# Antibody Fv variants against a Nocardia YbaB/EbfC family DNA-binding protein

Target, a YbaB/EbfC family DNA-binding protein from Nocardia: MTEDLDRLAHRVAELNAAVGEVRGTSYSPDGSVHIEVDIYGAITRLRLNEFAMEHGPERFAELIIDCHDRAHAAAVIDARSAYESVRAQQDSRGIR

Starting antibody Fv: VH: QVQLVQSGAEVKKPGASVKVSCKAFGYTFTHSSIHWVRQAPGQGLEWVGWIFPNDGFTRYAQKFQGRVTMTRDTSISTAYMELSRLRSDDTAVYYCARFSGSSPGGLDSWGQGTMVTVSS VL: DIQMTQSPSSVSASVGDRVTIACQASQYVIYFVNWYQQRPGKAPQLLIYKASRLHSGVPSRFSGSGSGTDFTLTINSLQPEDFATYYCQQQVSQPNTFGGGTKLEIK

A model of the two together, with the target as the first chain:
Amino acid sequence: MTEDLDRLAHRVAELNAAVGEVRGTSYSPDGSVHIEVDIYGAITRLRLNEFAMEHGPERFAELIIDCHDRAHAAAVIDARSAYESVRAQQDSRGIR
Amino acid sequence: QVQLVQSGAEVKKPGASVKVSCKAFGYTFTHSSIHWVRQAPGQGLEWVGWIFPNDGFTRYAQKFQGRVTMTRDTSISTAYMELSRLRSDDTAVYYCARFSGSSPGGLDSWGQGTMVTVSS
Amino acid sequence: DIQMTQSPSSVSASVGDRVTIACQASQYVIYFVNWYQQRPGKAPQLLIYKASRLHSGVPSRFSGSGSGTDFTLTINSLQPEDFATYYCQQQVSQPNTFGGGTKLEIK
Repeated sequence: MTEDLDRLAHRVAELNAAVGEVRGTSYSPDGSVHIEVDIYGAITRLRLNEFAMEHGPERFAELIIDCHDRAHAAAVIDARSAYESVRAQQDSRGIR
Repeated sequence: QVQLVQSGAEVKKPGASVKVSCKAFGYTFTHSSIHWVRQAPGQGLEWVGWIFPNDGFTRYAQKFQGRVTMTRDTSISTAYMELSRLRSDDTAVYYCARFSGSSPGGLDSWGQGTMVTVSS
Repeated sequence: DIQMTQSPSSVSASVGDRVTIACQASQYVIYFVNWYQQRPGKAPQLLIYKASRLHSGVPSRFSGSGSGTDFTLTINSLQPEDFATYYCQQQVSQPNTFGGGTKLEIK
């Protein structure tokens, strides 16, 4: 009973670690905005080039939103790949 | 009027390197990224990588990592792509293209292409 | 890498016809899909960005739609200059992969 719960807890921990460590990144089309996010879309890094302000506030906001959307999509893609890789590894070891 | 003008065709032997230039006109060179895309004869488009001319930051497709180097000279508004250890399957037209500053997405201006032929 | 699968690989049509070209991403790309036109011997030209937005100067007979993984380019009332090869491209993940292309030929 305790060993079965320990095996399950280990499988869950491996999956959570693999997914939770994933970051997505993107640059705006002109390179003026760089955003890094976690799988939930929370910004973990933001860098703005000094030329970003030359776009005016409307265009600048659009660049940020698009850059964030791209970064989040990249994180989700990579999280799915990480999850599938660990699941396959767990299955090959006979852990289910 | 945005224009990208590339260097002329090159013929190389396997194992050599090639450096293609892309000179930009009609926009602020440091405010848009430059992407490199190649097309083997009769084939589709293949993304090679990109450079942000402002600070020289680059990203490359994994299949070219270690063989491709992208650089720029902001004083002459020119981007470069160098591909080393050439093989026959590197024979292609190499395009530079701008990632639009006015259309927030897509490669809106393309160079005329540079034919690189790798043959023994 | 994200695979972009275009269909059909070629299509024959007449001037005035309506043509639809499909592009399927192997993973979710939201709406970050671009469409390009390449005439024989020429560099590609941008038609559509962000799935459905017309690039400046592109005729309104071109339209794009889709989100997620399934995207289409539609050309209404084909003109002689529209006979070319068309490519989709995703811009979410690097490499920013292109579809295999769809050659549109005159019937």

In the starting complex, the heavy chain covered target residues Tyr27 to Gly31 and a neighboring loop bearing Asn49, Phe51 and Glu54. The light chain faced a helical surface of the target, acidic at Glu62, Asp66 and Asp69 and nonpolar at Ala73, Ala74 and Ile77.

All structures and binding changes described here were computed, and none was measured. Each trial was compared with the best design so far, the incumbent. Numbering is sequential along each chain and follows no antibody scheme.

## 1. Light-chain p.Tyr31Arg

Light-chain Tyr31, in CDR-L1, formed a hydrogen bond with target Asp69. The arginine variant was predicted to bind more tightly and became the incumbent. Arg31 formed salt bridges with target Asp66 and Asp69, suggesting that a long, positive side chain suited this acidic patch better than a neutral hydroxyl.

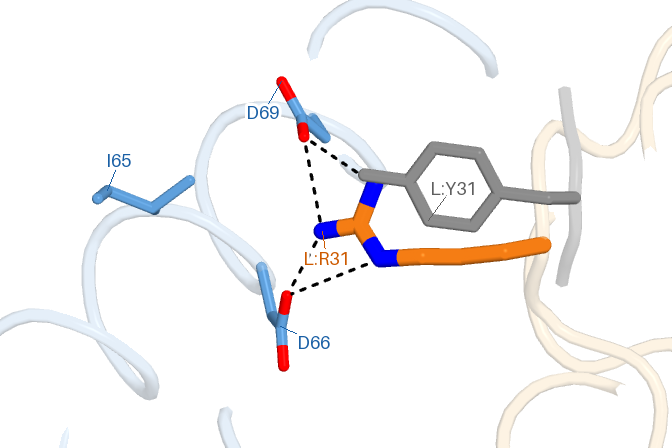
Light-chain p.Tyr31Arg, with the old side chain in gray, the new one in orange and target Ile65, Asp66 and Asp69 in blue. The close-ups each come from a single predicted structure, whose polar contacts are dashed; the description keeps to bonds found in a majority of the models.

## 2. Heavy-chain p.Ser32Lys/light-chain p.Lys50Arg

Heavy-chain Ser32 (CDR-H1) grazed target Asp30, while light-chain Lys50 (CDR-L2) formed salt bridges with target Glu62 and Asp66. The pair produced a large predicted loss and was dropped. The variant could not be placed reliably on the target, so contacts offered no explanation and neither edit could be singled out.

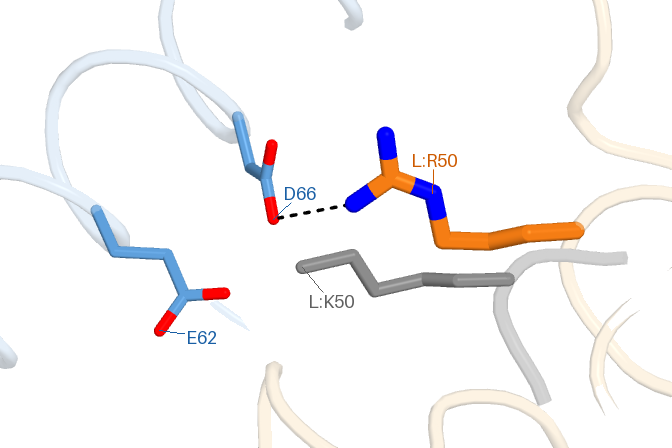
Light-chain p.Lys50Arg with target Glu62 and Asp66.

## 3. Heavy-chain p.Phe99Tyr

Heavy-chain Phe99, in CDR-H3, rested against target Pro29. Tyrosine left predicted binding essentially unchanged, and the incumbent stayed. The new ring also lay on Pro29, and its hydroxyl apparently found no useful partner on the target.

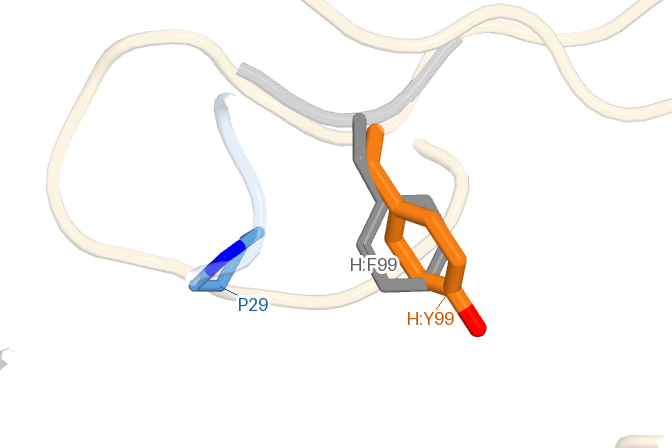
Heavy-chain p.Phe99Tyr with target Pro29.

## 4. Light-chain p.Lys50Tyr

This edit replaced only light-chain Lys50, the salt-bridge partner of target Glu62 and Asp66. It was predicted to destabilize the complex severely and was discarded. No reliable bound structure emerged. Removing a positive charge beside these carboxylates was a plausible cause, although charge alone may not suffice, since the arginine-containing pair in trial 2 also fared poorly.

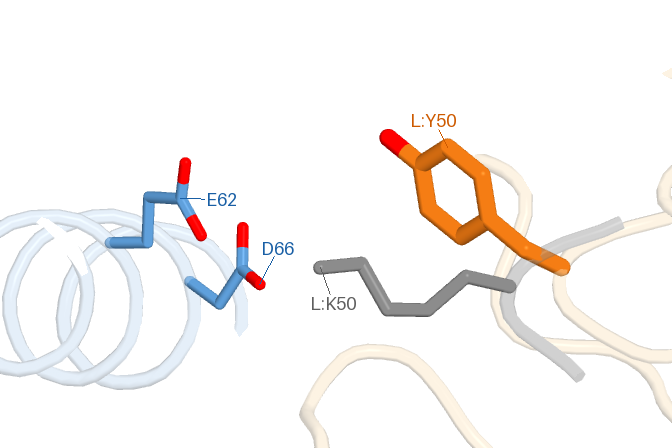
Light-chain p.Lys50Tyr with target Glu62 and Asp66.

## 5. Heavy-chain p.Phe57Gly

Heavy-chain Phe57, in CDR-H2, lay against target Tyr27. The glycine variant was about level with the incumbent by the score and was not kept. Gly57 made no lasting target contact, which implied that the aromatic packing had contributed little.

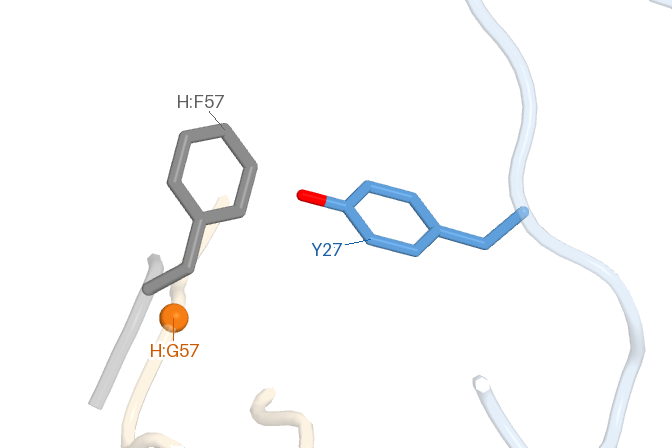
Heavy-chain p.Phe57Gly with target Tyr27.

## 6. Heavy-chain p.Thr30Ser/light-chain p.Phe32Tyr

Heavy-chain Thr30 (CDR-H1) brushed target Phe51, and light-chain Phe32 (CDR-L1) lay across target Asp66, Asp69 and Arg70. The variant was predicted to bind more weakly, so the incumbent remained. Ser30 had no persistent contact, while Tyr32 kept the ring's packing and added a hydrogen bond to Asp66. That bond may not have repaid the cost of stripping water from the polar groups, but the loss could also have come from Ser30.

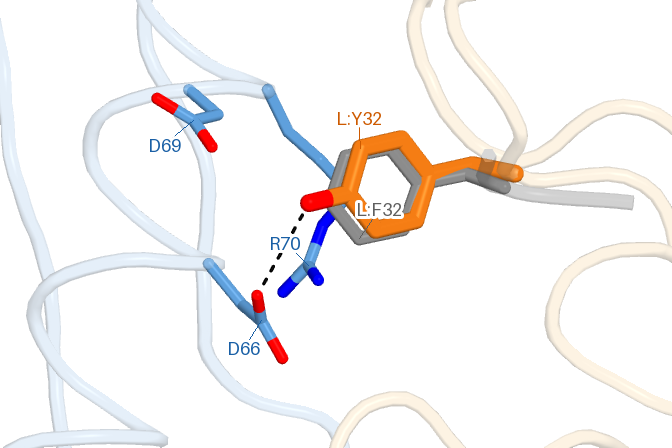
Light-chain p.Phe32Tyr with target Asp66, Asp69 and Arg70.

## 7. Heavy-chain p.Phe52Leu/light-chain p.Ile30Val

Heavy-chain Phe52 (CDR-H2) covered target Asp30 and Gly31, and light-chain Ile30 (CDR-L1) sat against target Asp69 and Ala73. Together the edits gave a predicted gain, and both were carried forward. Leu52 retained the packing against Gly31 only, and Val30 just skimmed Asp69 and Ala73. These reduced contacts did not explain the gain, though smaller side chains may have eased crowding.

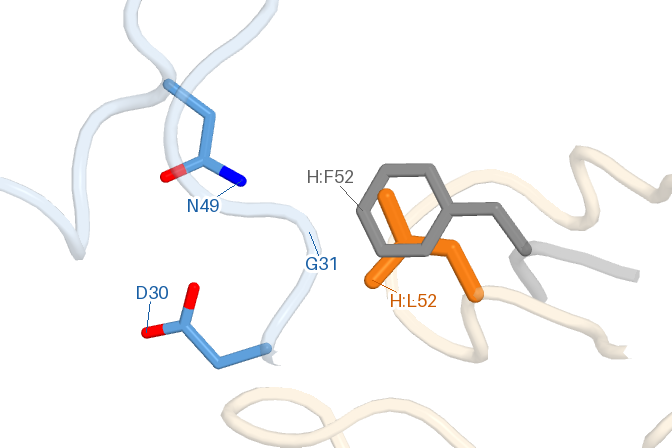
Heavy-chain p.Phe52Leu with target Asp30, Gly31 and Asn49.

## 8. Light-chain p.Val92Ile

Light-chain Val92, in CDR-L3, sat on target Ala73 and Ala74. Isoleucine was predicted to weaken binding and was rejected. Ile92 leaned on target Arg70 instead, and light-chain Ile2 lost contact with target Ile77. Poorer coverage of the nonpolar patch probably accounted for the loss.

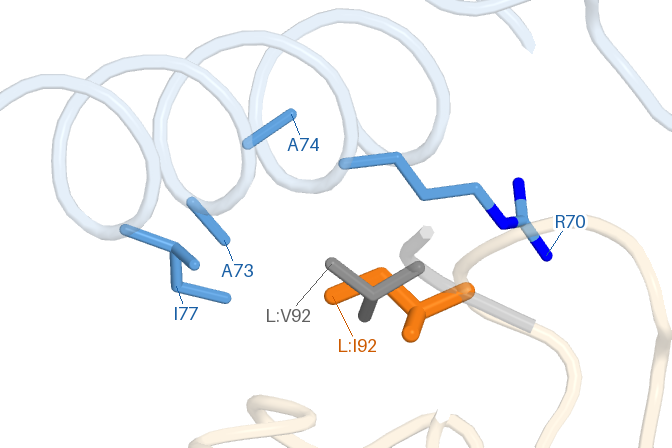
Light-chain p.Val92Ile with target Arg70, Ala73, Ala74 and Ile77.

## 9. Heavy-chain p.Thr30Val

Heavy-chain Thr30 made only glancing contact with target Phe51. Valine made no appreciable difference to predicted binding, and threonine stayed. Val30 lightly touched target Asp30 and Phe51, consistent with a peripheral position where exchanging a hydroxyl for a methyl mattered little.

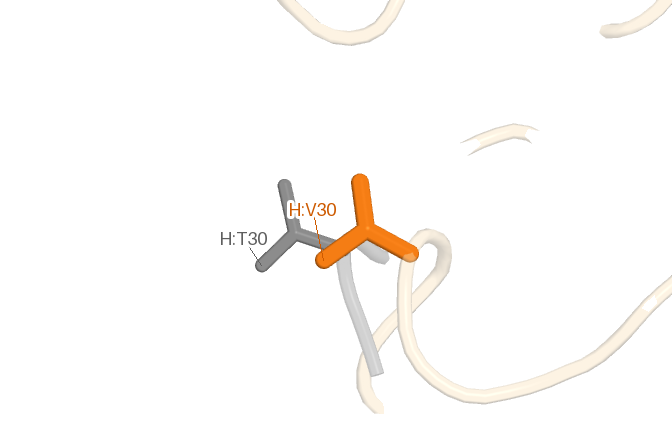
Heavy-chain p.Thr30Val, with no target residue near enough to be drawn.

## 10. Heavy-chain p.Asn54Phe/p.Phe99Ile

In the incumbent, heavy-chain Asn54 (CDR-H2) only grazed target Asn49 and Phe51, while Phe99 rested on target Pro29. The variant was predicted to bind about as tightly and was not adopted. Phe54 packed against Asn49 and Phe51, and Ile99 preserved the Pro29 contact. Either both edits were nearly neutral or their effects canceled.

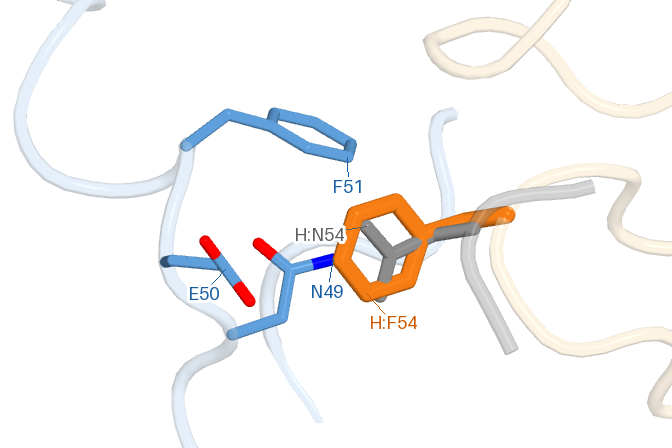
Heavy-chain p.Asn54Phe with target Asn49, Glu50 and Phe51.

## 11. Light-chain p.Arg31His

Light-chain Arg31 formed salt bridges with target Asp66 and Asp69. The histidine variant was inferior by the score, and arginine was retained. His31 held no stable target contact. Being shorter and mostly uncharged, it probably could not engage the carboxylates, in keeping with the preference for arginine over tyrosine in trial 1.

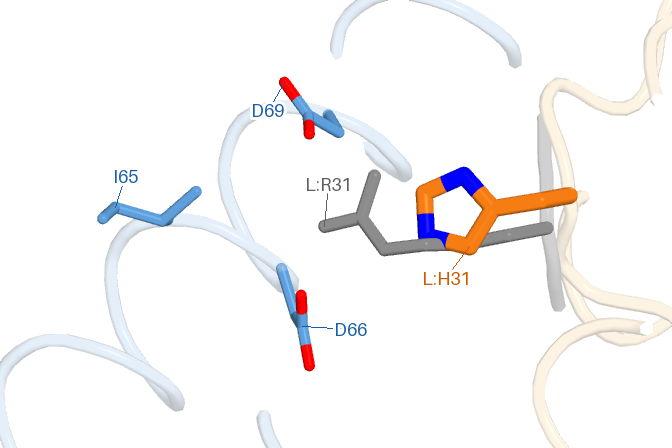
Light-chain p.Arg31His with target Ile65, Asp66 and Asp69.

## 12. Heavy-chain p.Phe57Leu

The ring of heavy-chain Phe57 contacted target Tyr27. With leucine, the predicted stability of the complex hardly moved, and the incumbent stood. Leu57 still packed against Tyr27. Together with the glycine variant, this suggested that side-chain size mattered little here.

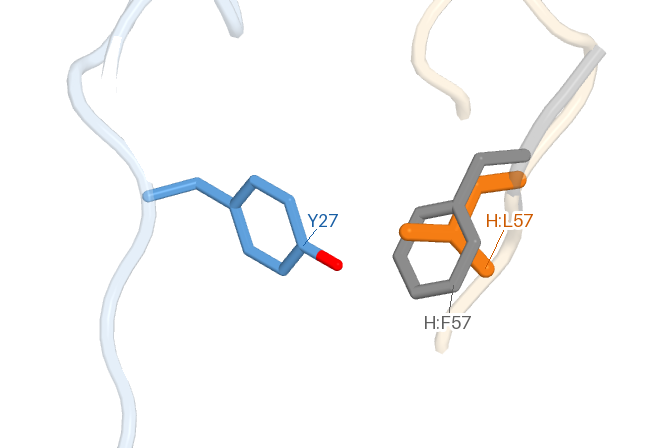
Heavy-chain p.Phe57Leu with target Tyr27.

## 13. Heavy-chain p.Ser33Ala/p.Phe99Pro

Heavy-chain Ser33 (CDR-H1) formed a hydrogen bond to the backbone of target Pro29, the residue on which Phe99 rested. The pair was predicted to stabilize the complex and entered the incumbent. Ala33 packed against target Asp30 and made a backbone-to-backbone hydrogen bond with it, while Pro99 contacted Pro29 and Asp30. Heavy-chain His35 took over hydrogen bonding to the Pro29 backbone, and light-chain Lys50 gained packing against target Asp66. The smaller residues may have let the target loop settle closer, but neither edit was tested alone.

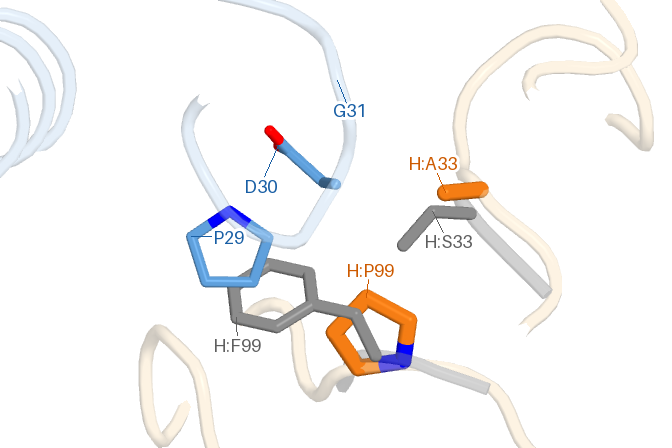
Heavy-chain p.Ser33Ala/p.Phe99Pro with target Pro29, Asp30 and Gly31.

## 14. Heavy-chain p.Thr30Met/p.Pro99Trp

Heavy-chain Thr30 skimmed target Phe51, and Pro99 lay against target Pro29 and Asp30. There was no clear predicted gain or loss, and neither edit was kept. Met30 brushed Asp30 and Phe51, while Trp99 reached target Ser28, Pro29 and Arg70.

Heavy-chain Leu52 gained contact with target Tyr27, as did light-chain Val92 with target Ala74. Heavy-chain Ala33 moved its backbone hydrogen bond to Pro29 and lost its Asp30 packing, and heavy-chain His31 lost its hydrogen bond to target Glu54. The interface appeared to have exchanged contacts of similar worth.

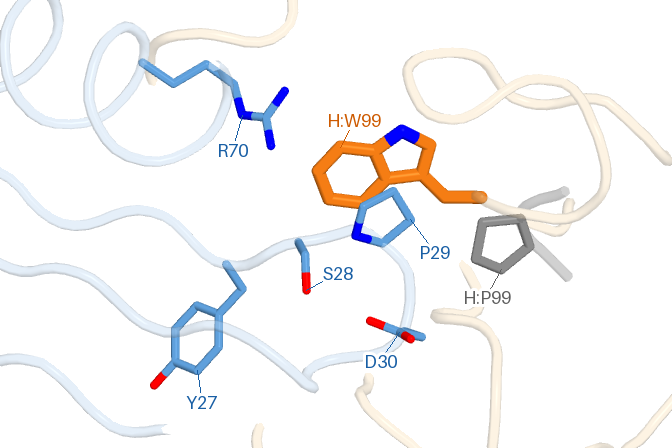
Heavy-chain p.Pro99Trp with target Tyr27, Ser28, Pro29, Asp30 and Arg70.

## 15. Light-chain p.Val92Phe

Light-chain Val92 now rested on target Ala73 alone. Phenylalanine was predicted to strengthen binding and was carried forward. Phe92 spanned target Arg70, Ala73, Ala74 and Ile77, while light-chain Tyr28 and Gln91 gained packing against target Ala73 and Pro29, respectively. Light-chain Gln27 lost its contacts with target Ile77 and Arg80, and heavy-chain Gly101 lost its backbone hydrogen bond to target Arg59. The flat ring probably covered the surface left open by the small alanines in a way that the branched isoleucine of trial 8 could not.

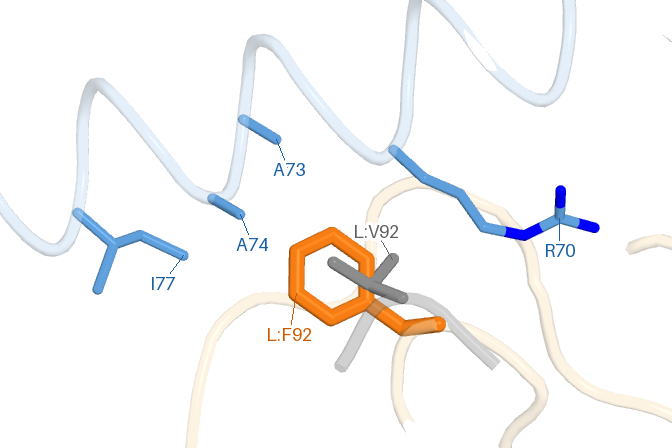
Light-chain p.Val92Phe with target Arg70, Ala73, Ala74 and Ile77.

## 16. Heavy-chain p.Leu52Asn/p.Gly101Tyr

Heavy-chain Leu52 sat against target Gly31 and Phe51, and Gly101 (CDR-H3) made faint contact with target His55 and Arg59. The variant was comparable by the score and did not replace the incumbent. Asn52 formed a hydrogen bond to the Gly31 backbone, while Tyr101 packed against His55 and bonded to Arg59 through its own backbone. Heavy-chain Pro104 lost its Arg59 packing, and light-chain Gln91 bonded to target Arg70 through its side chain in place of its backbone. The new contacts may simply have offset those lost.

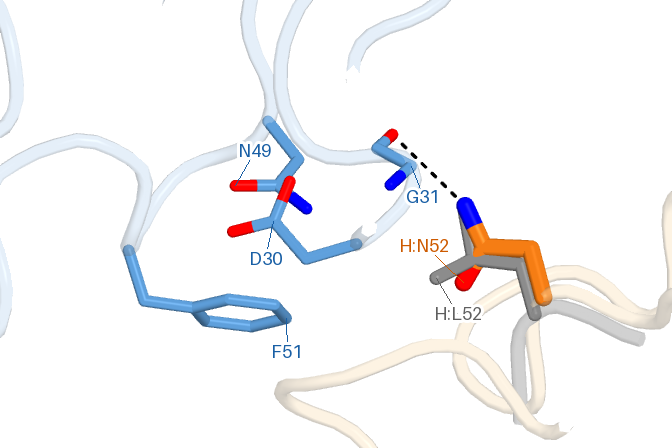
Heavy-chain p.Leu52Asn with target Asp30, Gly31, Asn49 and Phe51.

## 17. Heavy-chain p.Gly105Phe

Heavy-chain Gly105, in CDR-H3, scarcely reached target Pro29. Predicted binding was much the same with phenylalanine, so glycine remained. Phe105 packed against target Glu62 and Leu63. The backbones of heavy-chain Gly101 and Ser102 gained hydrogen bonds to target His55 and Arg59, respectively, and heavy-chain Pro104 traded Arg59 for His55. A cost of rearranging the loop may have absorbed the benefit of these contacts.

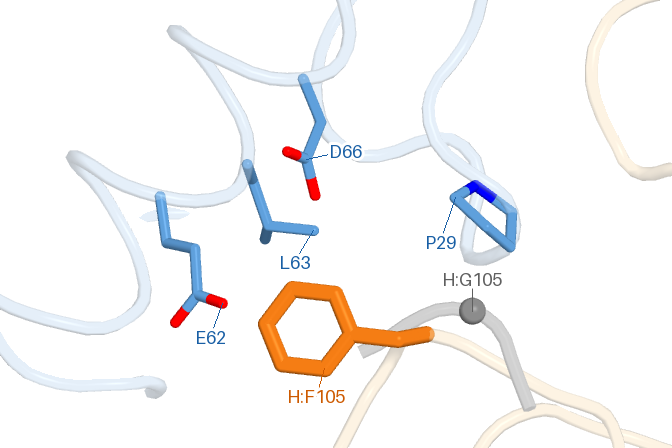
Heavy-chain p.Gly105Phe with target Pro29, Glu62, Leu63 and Asp66.

## Best design and target preferences

The best design was the incumbent established in trial 15: VH: QVQLVQSGAEVKKPGASVKVSCKAFGYTFTHSAIHWVRQAPGQGLEWVGWILPNDGFTRYAQKFQGRVTMTRDTSISTAYMELSRLRSDDTAVYYCARPSGSSPGGLDSWGQGTMVTVSS VL: DIQMTQSPSSVSASVGDRVTIACQASQYVVRFVNWYQQRPGKAPQLLIYKASRLHSGVPSRFSGSGSGTDFTLTINSLQPEDFATYYCQQQFSQPNTFGGGTKLEIK

It carried heavy-chain p.Ser33Ala/p.Phe52Leu/p.Phe99Pro and light-chain p.Ile30Val/p.Tyr31Arg/p.Val92Phe, and was predicted to bind far more tightly than the starting Fv.

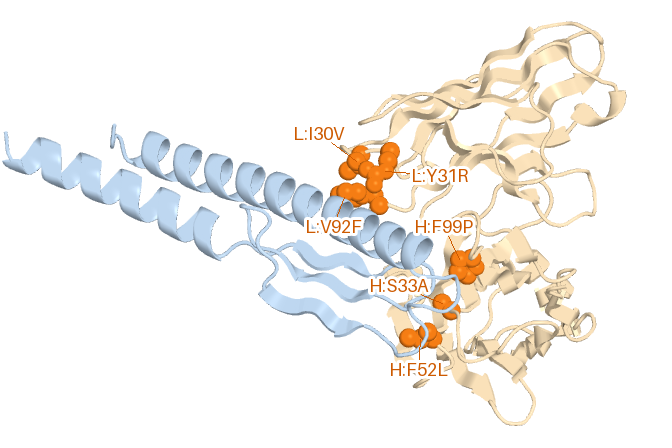
The whole final complex, with the target in pale blue, the binder in pale orange and side chains that differ from the start as orange spheres.

The clearest preferences lay in the light chain. The predictions favored arginine at position 31 and lysine at 50 against target Glu62, Asp66 and Asp69, where the unedited light-chain Arg53 also formed a salt bridge. They favored phenylalanine at light-chain position 92, covering target Ala73, Ala74 and Ile77. They argued against tyrosine or histidine at light-chain 31, tyrosine at 50 and isoleucine at 92. Light-chain Arg50 and Tyr32 and heavy-chain Lys32 and Ser30 also warranted caution, although each appeared only in a pair.

Around target Pro29 to Gly31, the predictions favored compact heavy-chain residues: Ala33 together with Pro99, and Leu52 together with light-chain Val30. These preferences were less certain, because the edits came in pairs and position 99 accommodated side chains as large as tryptophan. Heavy-chain position 57 tolerated trimming, and variants with added aromatic bulk at heavy-chain 54, 101 or 105 made new contacts without a predicted gain.